The target is a cyclophilin TM1367-like domain-containing protein from Halobacteria.

Target sequence: MSDLRVTVADRDLEAEWTDDAPETRAALEAALPVAGEATRWGDELYFDLELDAPLENAREAVPEGAIAYWPAGGKLCLFWGPTPASEDGEPRAAAPVTVVGRVTDTEPLDELDGEARVRLENDRQ

Starting antibody Fv, numbered sequentially along each chain: VH: EVQLVESGGGLVKPGGSLRLSCAASGFTVSSNFMHWVRQTPEKRLEWVATITPSVGATYFPDSVKGRFTISRDNAKNSLYLQMNSLRAEDTAVYYCARAVRLSEDSSLTVIAVWGQGTTVTVSS VL: DIVMTQTPLSLSVTPGQPASISCKSSQRVIEYYLYILLNWYLQKPGQSPQLLIYYASNRLSGVPDRFSGSGSGTDFTLKISRVEAEDVGVYYCMQGDNYFYTFGGGTKVEIK

Folding the sequences together gives this model.
């Protein structure tokens, strides 16, 4: 049972919330469903989303599949592999972000080329 | 004091090979994004190679991919560019370059430290 | 491939007068979050390039405030409010995101 459904172009992915970003999770969960035309940066997609949330346990290096929020710029981000900022081949944001969730299987994104529309929604609907 | 000193340039015939070296001081090569950038006789600047910190992933433009290799020797704190199958259009001054983090709010880096360059001439 | 076009190719400037250099990209320059990945370099005669402006508009420490950068999207400008003799050289714009860099063709600035 997944907490979230993440749709990237024509791909459906399952995701789970993290436990260490309660304010960001609450804000994002209350805003669901959310969607946007995402910009591609390496193996990252991001789109504009305004949430009233602080940075929580902020980090630049994030796990594969991370769903993260950057409050200062109002961006929701999805990572599945290296970005131009990566140092060890790890997913890495250009700035500290709050990781709020994680896609459990990123394999469907391996062949994704370029920008895409991204949608997040509660998977209990 | 941060310094980068290139060496190993010279005259080479088309199809030949050459290995450039860059000796670094004042910082640790393996902890930094390191680059090679060349300047043609027409004064155009062209990026030719990057090696990332730590794991050392490498990146190249299509014009040199498969012919050039970037590497480093952490014990000597040095960066290298191996150039194979050289062509006349590879004639340039080759600069070793270091990218630095300039903003507290960002992990992005900017090429900010350059060596003096070493000249490679590819001519028959 | 991204093409960065600089205009003019050269400038002759009376000392104390302003100069303006344009850099136009064939594609939108990458903006990651709020960081516009467009930088400016000066290469003085006989020297290596040196960084002046990073992320479109930020002056590197030690760069005089007569230098300013601006722009977004595809159109960028470097201005020198009052050109001095030490400002002679070739100016380059560059875009890139830690690798895959593209430089403009350069603008030579001379004193007349």

All structures and binding effects here are computed predictions, not measurements.

## Trial 1: Heavy-chain 53 and 55

The heavy-chain mutations are P to H at position 53 and V to R at position 55. P53 rests against target E87, while V55 touches target D88 and hydrogen-bonds to it through its backbone. Swapped into the starting design, our first incumbent, the pair impairs predicted binding. No reliable placement emerges, so contacts cannot explain the loss.

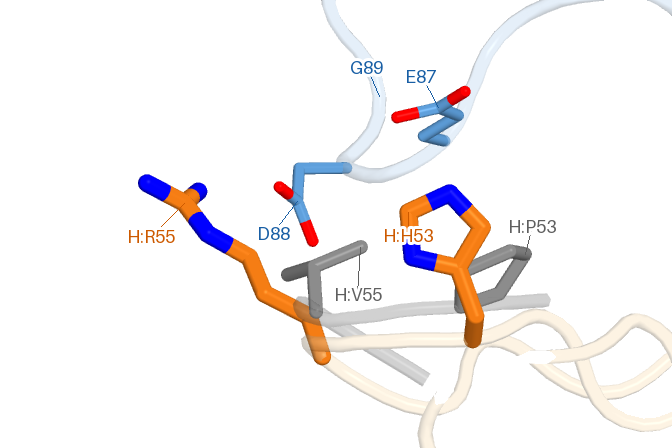
Heavy-chain P53 to H and V55 to R near target E87, D88 and G89, with old side chains gray, new ones orange and target residues blue. Dashes in these pictures mark polar contacts in a single prediction; the description keeps to bonds found in a majority of the models.

## Trial 2: Heavy-chain 33 and 101, light-chain 33

The heavy chain takes F to L at position 33, which grazes target P84 to S86, and R to A at position 101, which salt-bridges target E60. The light chain takes Y to F at position 33, which sits against target W70, C77, A94 and A95. Under these mutations, the interface is predicted to become much stronger, and this variant becomes the incumbent.

Neither new heavy-chain residue makes lasting contact, but heavy-chain S107 now hydrogen-bonds to E60. Light-chain F33 nestles among target Y46, W70, K75, C77, A95 and V97, its backbone bonding to Y46. This largely nonpolar pocket may prefer a ring without a hydroxyl, though no single mutation can take the credit.

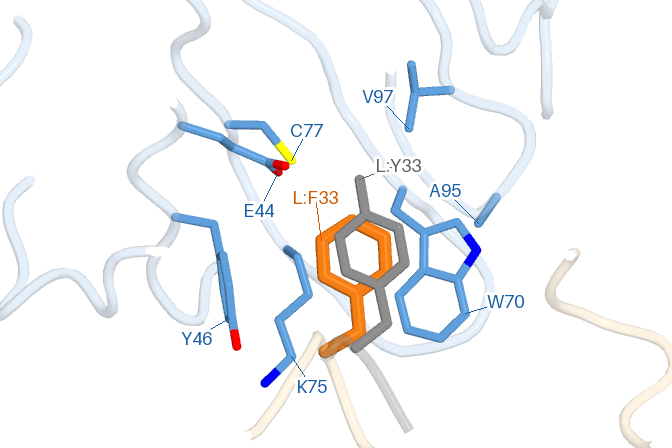
Light-chain Y33 to F among target Y46, W70, C77 and V97.

## Trial 3: Light-chain 31 and 33

The light-chain mutations are E to V at position 31 and F to W at position 33. Both old residues bond to target Y46 through their backbones, and F33 occupies the W70 pocket. This variant shows a large loss in predicted affinity. Both bonds persist and W33 adds target A93, so the contacts leave the loss unexplained.

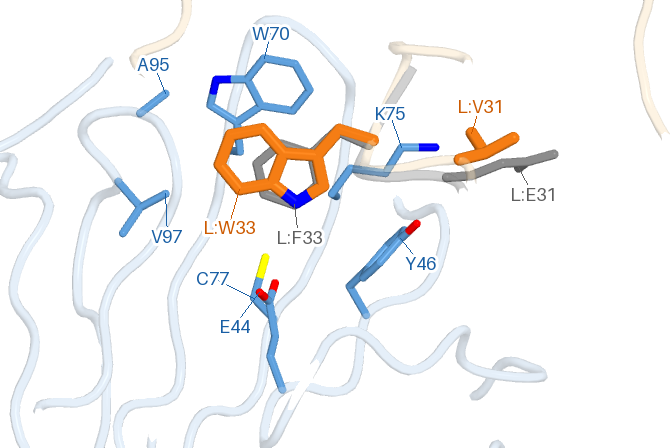
Light-chain E31 to V and F33 to W near target Y46 and W70.

## Trial 4: Heavy-chain 105 and 106, light-chain 35

Heavy-chain D to M at position 105 and S to V at position 106 join light-chain Y to L at position 35. On the target, the old residues respectively touch A72, hydrogen-bond to the A94 backbone and lean on W70. Placed in the incumbent, the mutations sharply impair modeled binding. The new arrangement is uncertain, but valine lacks serine's hydroxyl, one possible cost.

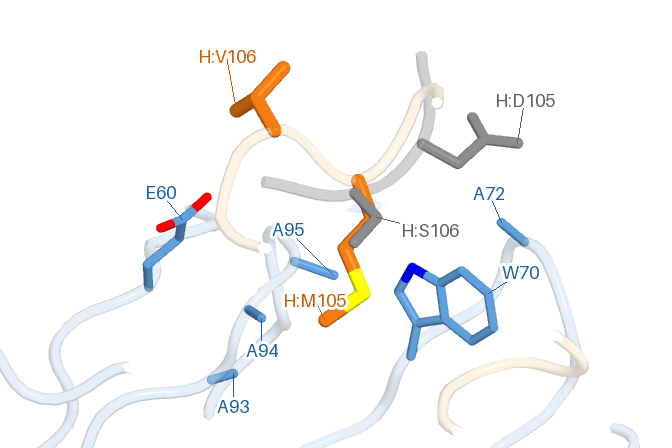
Heavy-chain D105 to M and S106 to V, overlaid on the earlier pose near target A72 and A94.

## Trial 5: Light-chain 33 and 98

The light chain takes F to Y at position 33, in the target's W70 pocket, and N to D at position 98, which hydrogen-bonds to the target P84 backbone. With this pair, the interface is expected to become much weaker. The model finds no convincing fit. Burying either an added hydroxyl or a new charge could be unfavorable.

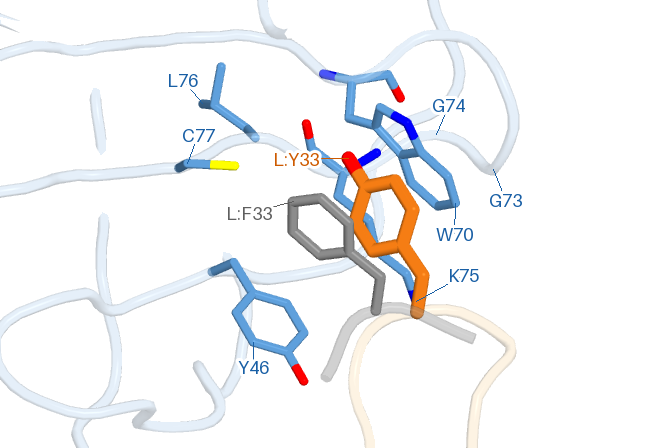
Light-chain F33 to Y, overlaid on the earlier pose near target Y46, W70 and C77.

## Trial 6: Light-chain 34 and 96

The light-chain mutations are L to G at position 34 and G to Q at position 96. L34 lies against target W70, G73 and K75, while G96 has no consistent partner. The variant gains predicted affinity and becomes the incumbent.

The antibody shifts: G34 only brushes W70, while Q96 and light-chain I30 now press on target W41. Better enclosure of that tryptophan may outweigh the hydrogen bonds lost to target Y46 and A94, though either mutation could drive the gain.

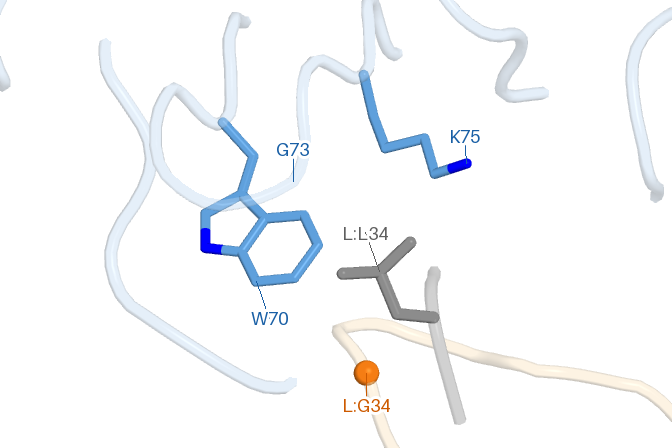
Light-chain L34 to G beside target W70, G73 and K75.

## Trial 7: Heavy-chain 54, light-chain 99

Heavy-chain S to T at position 54 accompanies light-chain Y to F at position 99. S54 hydrogen-bonds to target D88 and the E87 backbone; Y99 covers target T83 and P84 and bonds to the T83 backbone. Swapped into the incumbent, the pair greatly impairs predicted binding. Both replacements still touch the target but lose those hydrogen bonds, suggesting that packing alone is insufficient.

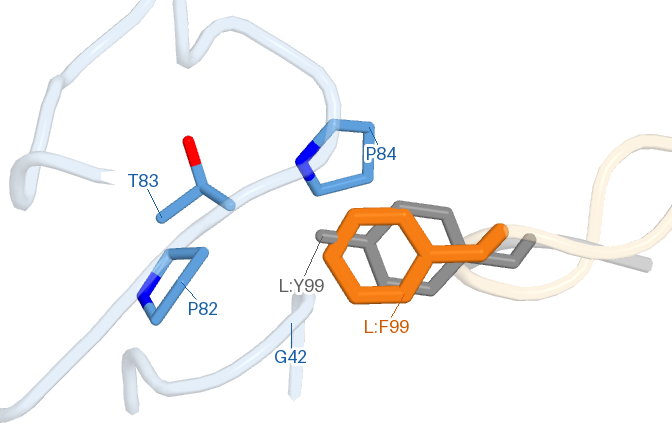
Light-chain Y99 to F beside target G42, T83 and P84.

## Trial 8: Heavy-chain 108, light-chain 32 and 37

Heavy-chain L to F at position 108 joins light-chain Y to F at position 32 and L to F at position 37. All the old residues touch target W41, and Y32 also hydrogen-bonds to target E44. Under these mutations, the modeled interface becomes far weaker. Its geometry is unresolved, but larger rings may crowd W41, and F32 has no hydroxyl for E44.

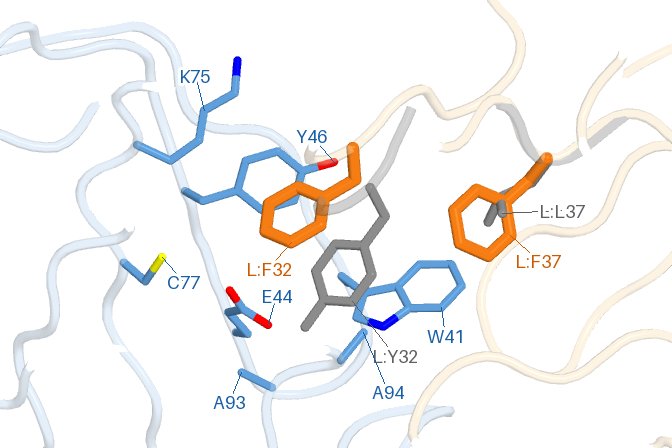
Light-chain Y32 to F and L37 to F, overlaid on the earlier pose near target W41, E44 and Y46.

## Trial 9: Heavy-chain 54 and 106, light-chain 33

Heavy-chain S to G at position 54 and S to T at position 106 join light-chain F to Y at position 33. S54 bonds to target E87 and D88, S106 bonds to target A94, and F33 fills the W70 pocket. The computed result is a loss in affinity.

T106 keeps its bond, and Y33 gains one to target E44 but leaves C77. G54 only skims its former partners. Lost serine bonds or poorer pocket packing could be responsible.

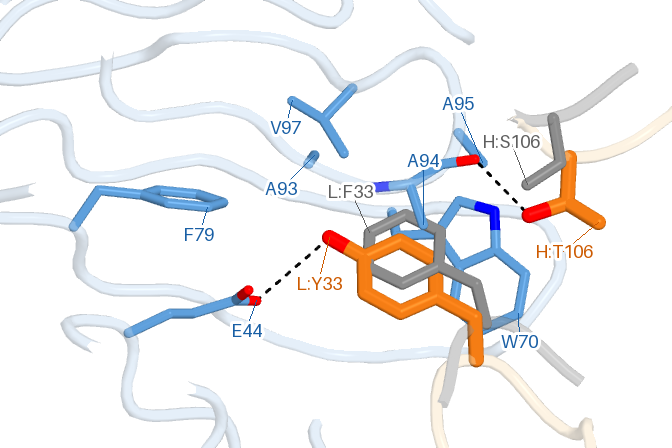
Light-chain F33 to Y and heavy-chain S106 to T near target E44, W70 and A94.

## Trial 10: Heavy-chain 54, 107 and 109

The heavy chain takes S to G at position 54, S to P at position 107 and T to V at position 109. S54 bonds to target E87 and D88, and S107 to target E60; T109 has no regular contact. Introduced into the incumbent, these severely impair predicted binding.

G54 disengages, P107 meets target R92 and A94, and V109 grazes target P84. Heavy-chain S106 also loses its bond, so the new packing probably cannot repay the missing hydrogen bonds.

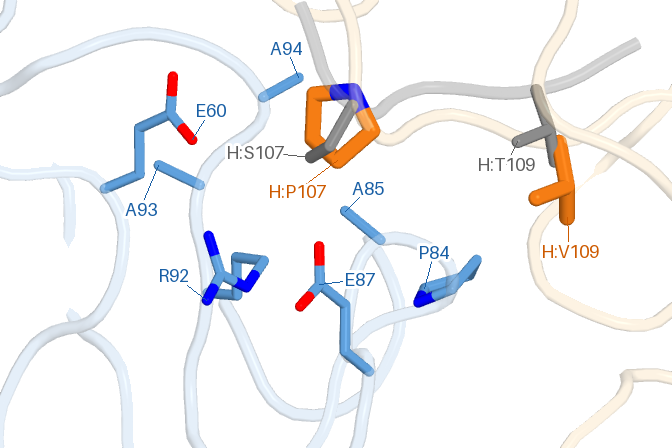
Heavy-chain S107 to P and T109 to V near target E60, P84, R92 and A94.

## Trial 11: Heavy-chain 107 and 108, light-chain 99

Heavy-chain S to I at position 107 and L to N at position 108 accompany light-chain Y to F at position 99. The old residues engage target E60, W41 and T83, respectively. With these mutations, the interface is predicted to weaken greatly. No dependable structure results, but removing bonding hydroxyls and putting a polar amide beside W41 may both hurt.

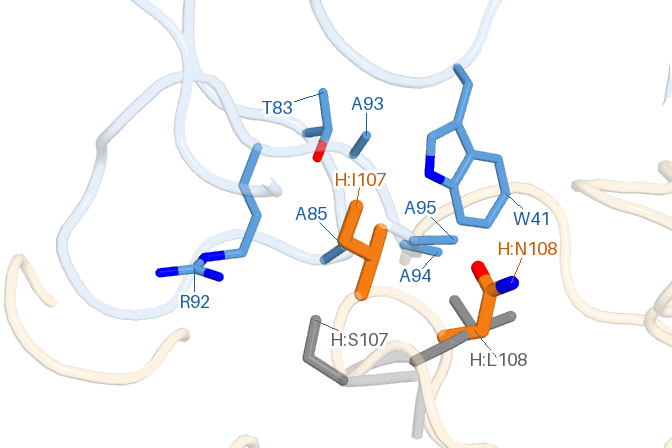
Heavy-chain S107 to I and L108 to N, overlaid on the earlier pose near target W41, R92 and A94.

## Trial 12: Heavy-chain 107, light-chain 33

Heavy-chain S to E at position 107 replaces the partner of target E60, and light-chain F to I at position 33 replaces the ring against target W70. This variant shows a steep drop in computed affinity. The antibody sits differently, with E107 at target P54, L55 and P71, and I33 at target A72, suggesting that the original site no longer suits it.

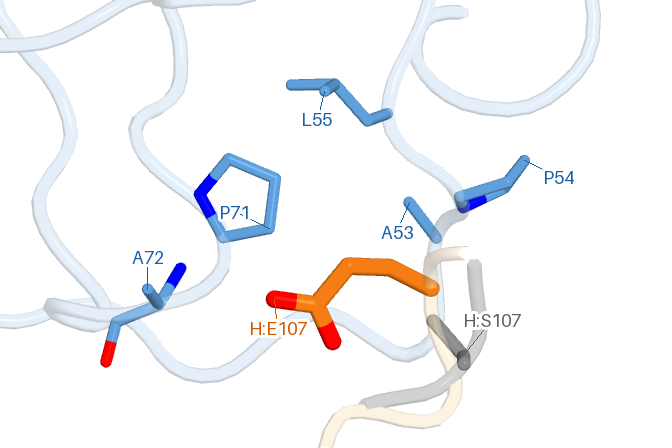
Heavy-chain S107 to E near target P54, L55 and P71, with the old binder overlaid on the new pose.

## Trial 13: Light-chain 34 and 98

The light-chain mutations are G to M at position 34 and N to L at position 98. G34 brushes target W70; N98 touches target W41 and hydrogen-bonds to the R40 and G42 backbones. Swapped into the incumbent, they strongly impair modeled binding. The antibody relocates, leaving M34 without a stable partner and L98 against target E56 and N57. Losing the amide's bonds may remove an anchor.

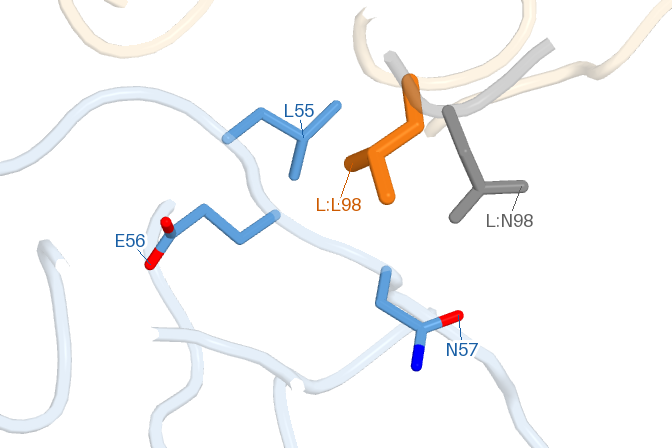
Light-chain N98 to L near target E56 and N57, with the old binder overlaid on the new pose.

## Trial 14: Heavy-chain 107, light-chain 99

Heavy-chain S to E at position 107 and light-chain Y to F at position 99 replace the hydrogen-bond partners of target E60 and T83. Under this pair, the interface is expected to become much weaker. E107 salt-bridges target R92 but lies near the acidic E60 and E87, while F99 packs without its bond. Repulsion and the missing hydroxyl plausibly outweigh the bridge.

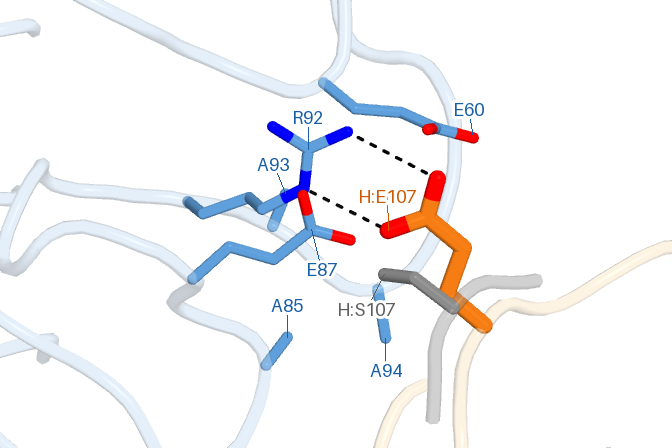
Heavy-chain S107 to E among target E60, E87 and R92.

## Trial 15: Heavy-chain 53, light-chain 30

Heavy-chain P to S at position 53 joins light-chain I to D at position 30. P53 skims target S86 and E87, and I30 rests on target W41. The variant suffers a large loss in predicted affinity. S53 bonds to target E23, outside the incumbent's site, and D30 holds no contact. Aspartate is probably a poor substitute for nonpolar packing against W41.

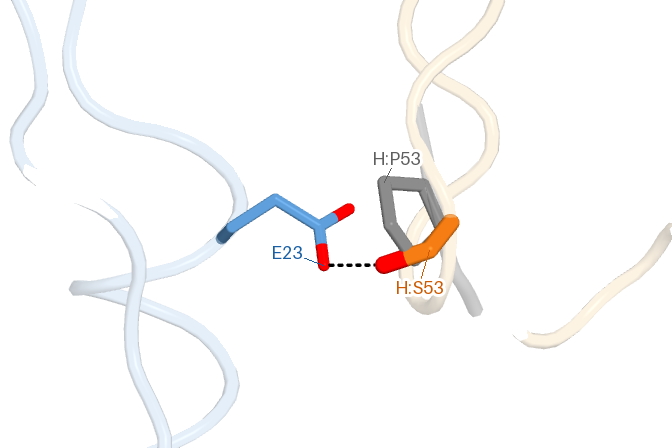
Heavy-chain P53 to S near target E23, with the old binder overlaid on the new pose.

## Trial 16: Heavy-chain 107 and 108

The heavy chain takes S to Y at position 107, which bonds to target E60, and L to Y at position 108, which touches target W41. Placed in the incumbent, the pair severely impairs predicted binding. The new contacts are uncertain, though adjacent tyrosines may be too bulky here.

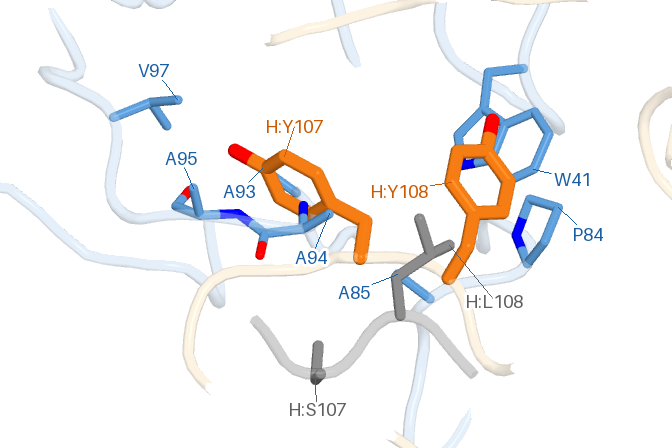
Heavy-chain S107 to Y and L108 to Y, overlaid on the earlier pose near target W41 and A94.

## Trial 17: Heavy-chain 54 and 106

The heavy-chain mutations are S to Y at position 54 and S to K at position 106. S54 bonds to target E87 and D88, and S106 to target A94. Under these mutations, the computed interface becomes far weaker. The antibody docks differently, with the Y54 backbone bonding to target E23 and K106 unengaged. The larger side chains may not fit where the serines do.

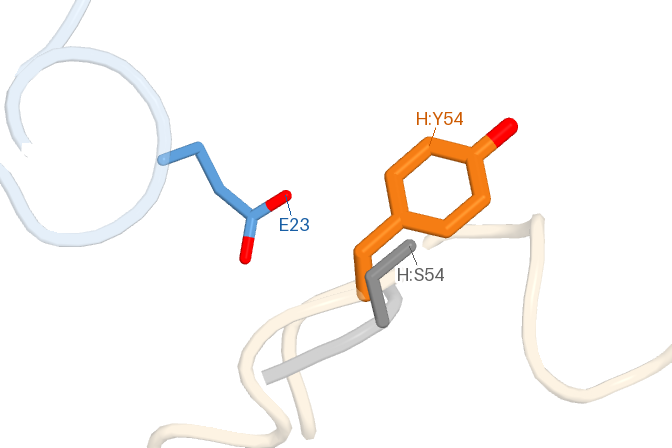
Heavy-chain S54 to Y near target E23, with the old binder overlaid on the new pose.

## What the predictions favor

The best design overall is the trial 6 variant, which also carries the trial 2 mutations. It is predicted to bind far better than the start, with moderate confidence in its modeled interface.

Final sequence: VH: EVQLVESGGGLVKPGGSLRLSCAASGFTVSSNLMHWVRQTPEKRLEWVATITPSVGATYFPDSVKGRFTISRDNAKNSLYLQMNSLRAEDTAVYYCARAVALSEDSSLTVIAVWGQGTTVTVSS VL: DIVMTQTPLSLSVTPGQPASISCKSSQRVIEYFGYILLNWYLQKPGQSPQLLIYYASNRLSGVPDRFSGSGSGTDFTLKISRVEAEDVGVYYCMQQDNYFYTFGGGTKVEIK

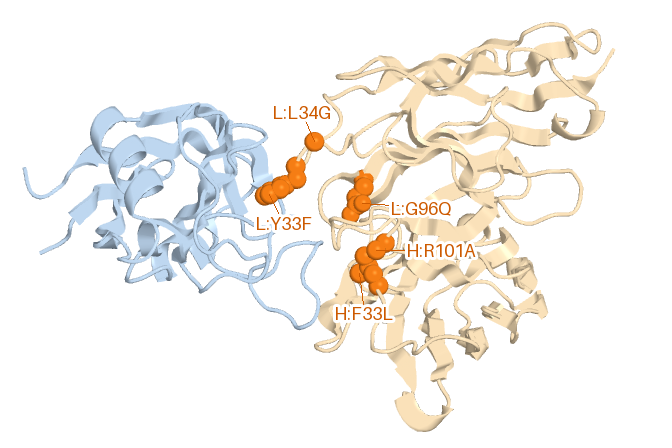
The final complex, with the target pale blue, the binder pale orange and side chains that differ from the start as orange spheres.

Every trial combines mutations, so preferences at single positions are inferences. The predictions favor surrounding target W41 with the aliphatic heavy-chain L108 and light-chain I30 and L37, together with light-chain Y32, Q96 and N98. In the pocket lined by target W70, C77, A95 and V97, they favor phenylalanine at light-chain 33, paired in the best design with glycine at 34.

Around this core, they favor compact hydrogen-bonding groups on the heavy chain: serines at 54, 106 and 107 for target D88, the A94 backbone and E60, respectively. On the light chain, they favor tyrosines at 32 and 99 for target E44 and the T83 backbone, and asparagine at 98 for the R40 and G42 backbones.

They disfavor stripping these polar groups, replacing the serines with bulky residues, placing an acid near target E60 and E87, or exchanging the aliphatic residues around target W41 for aromatic or polar ones.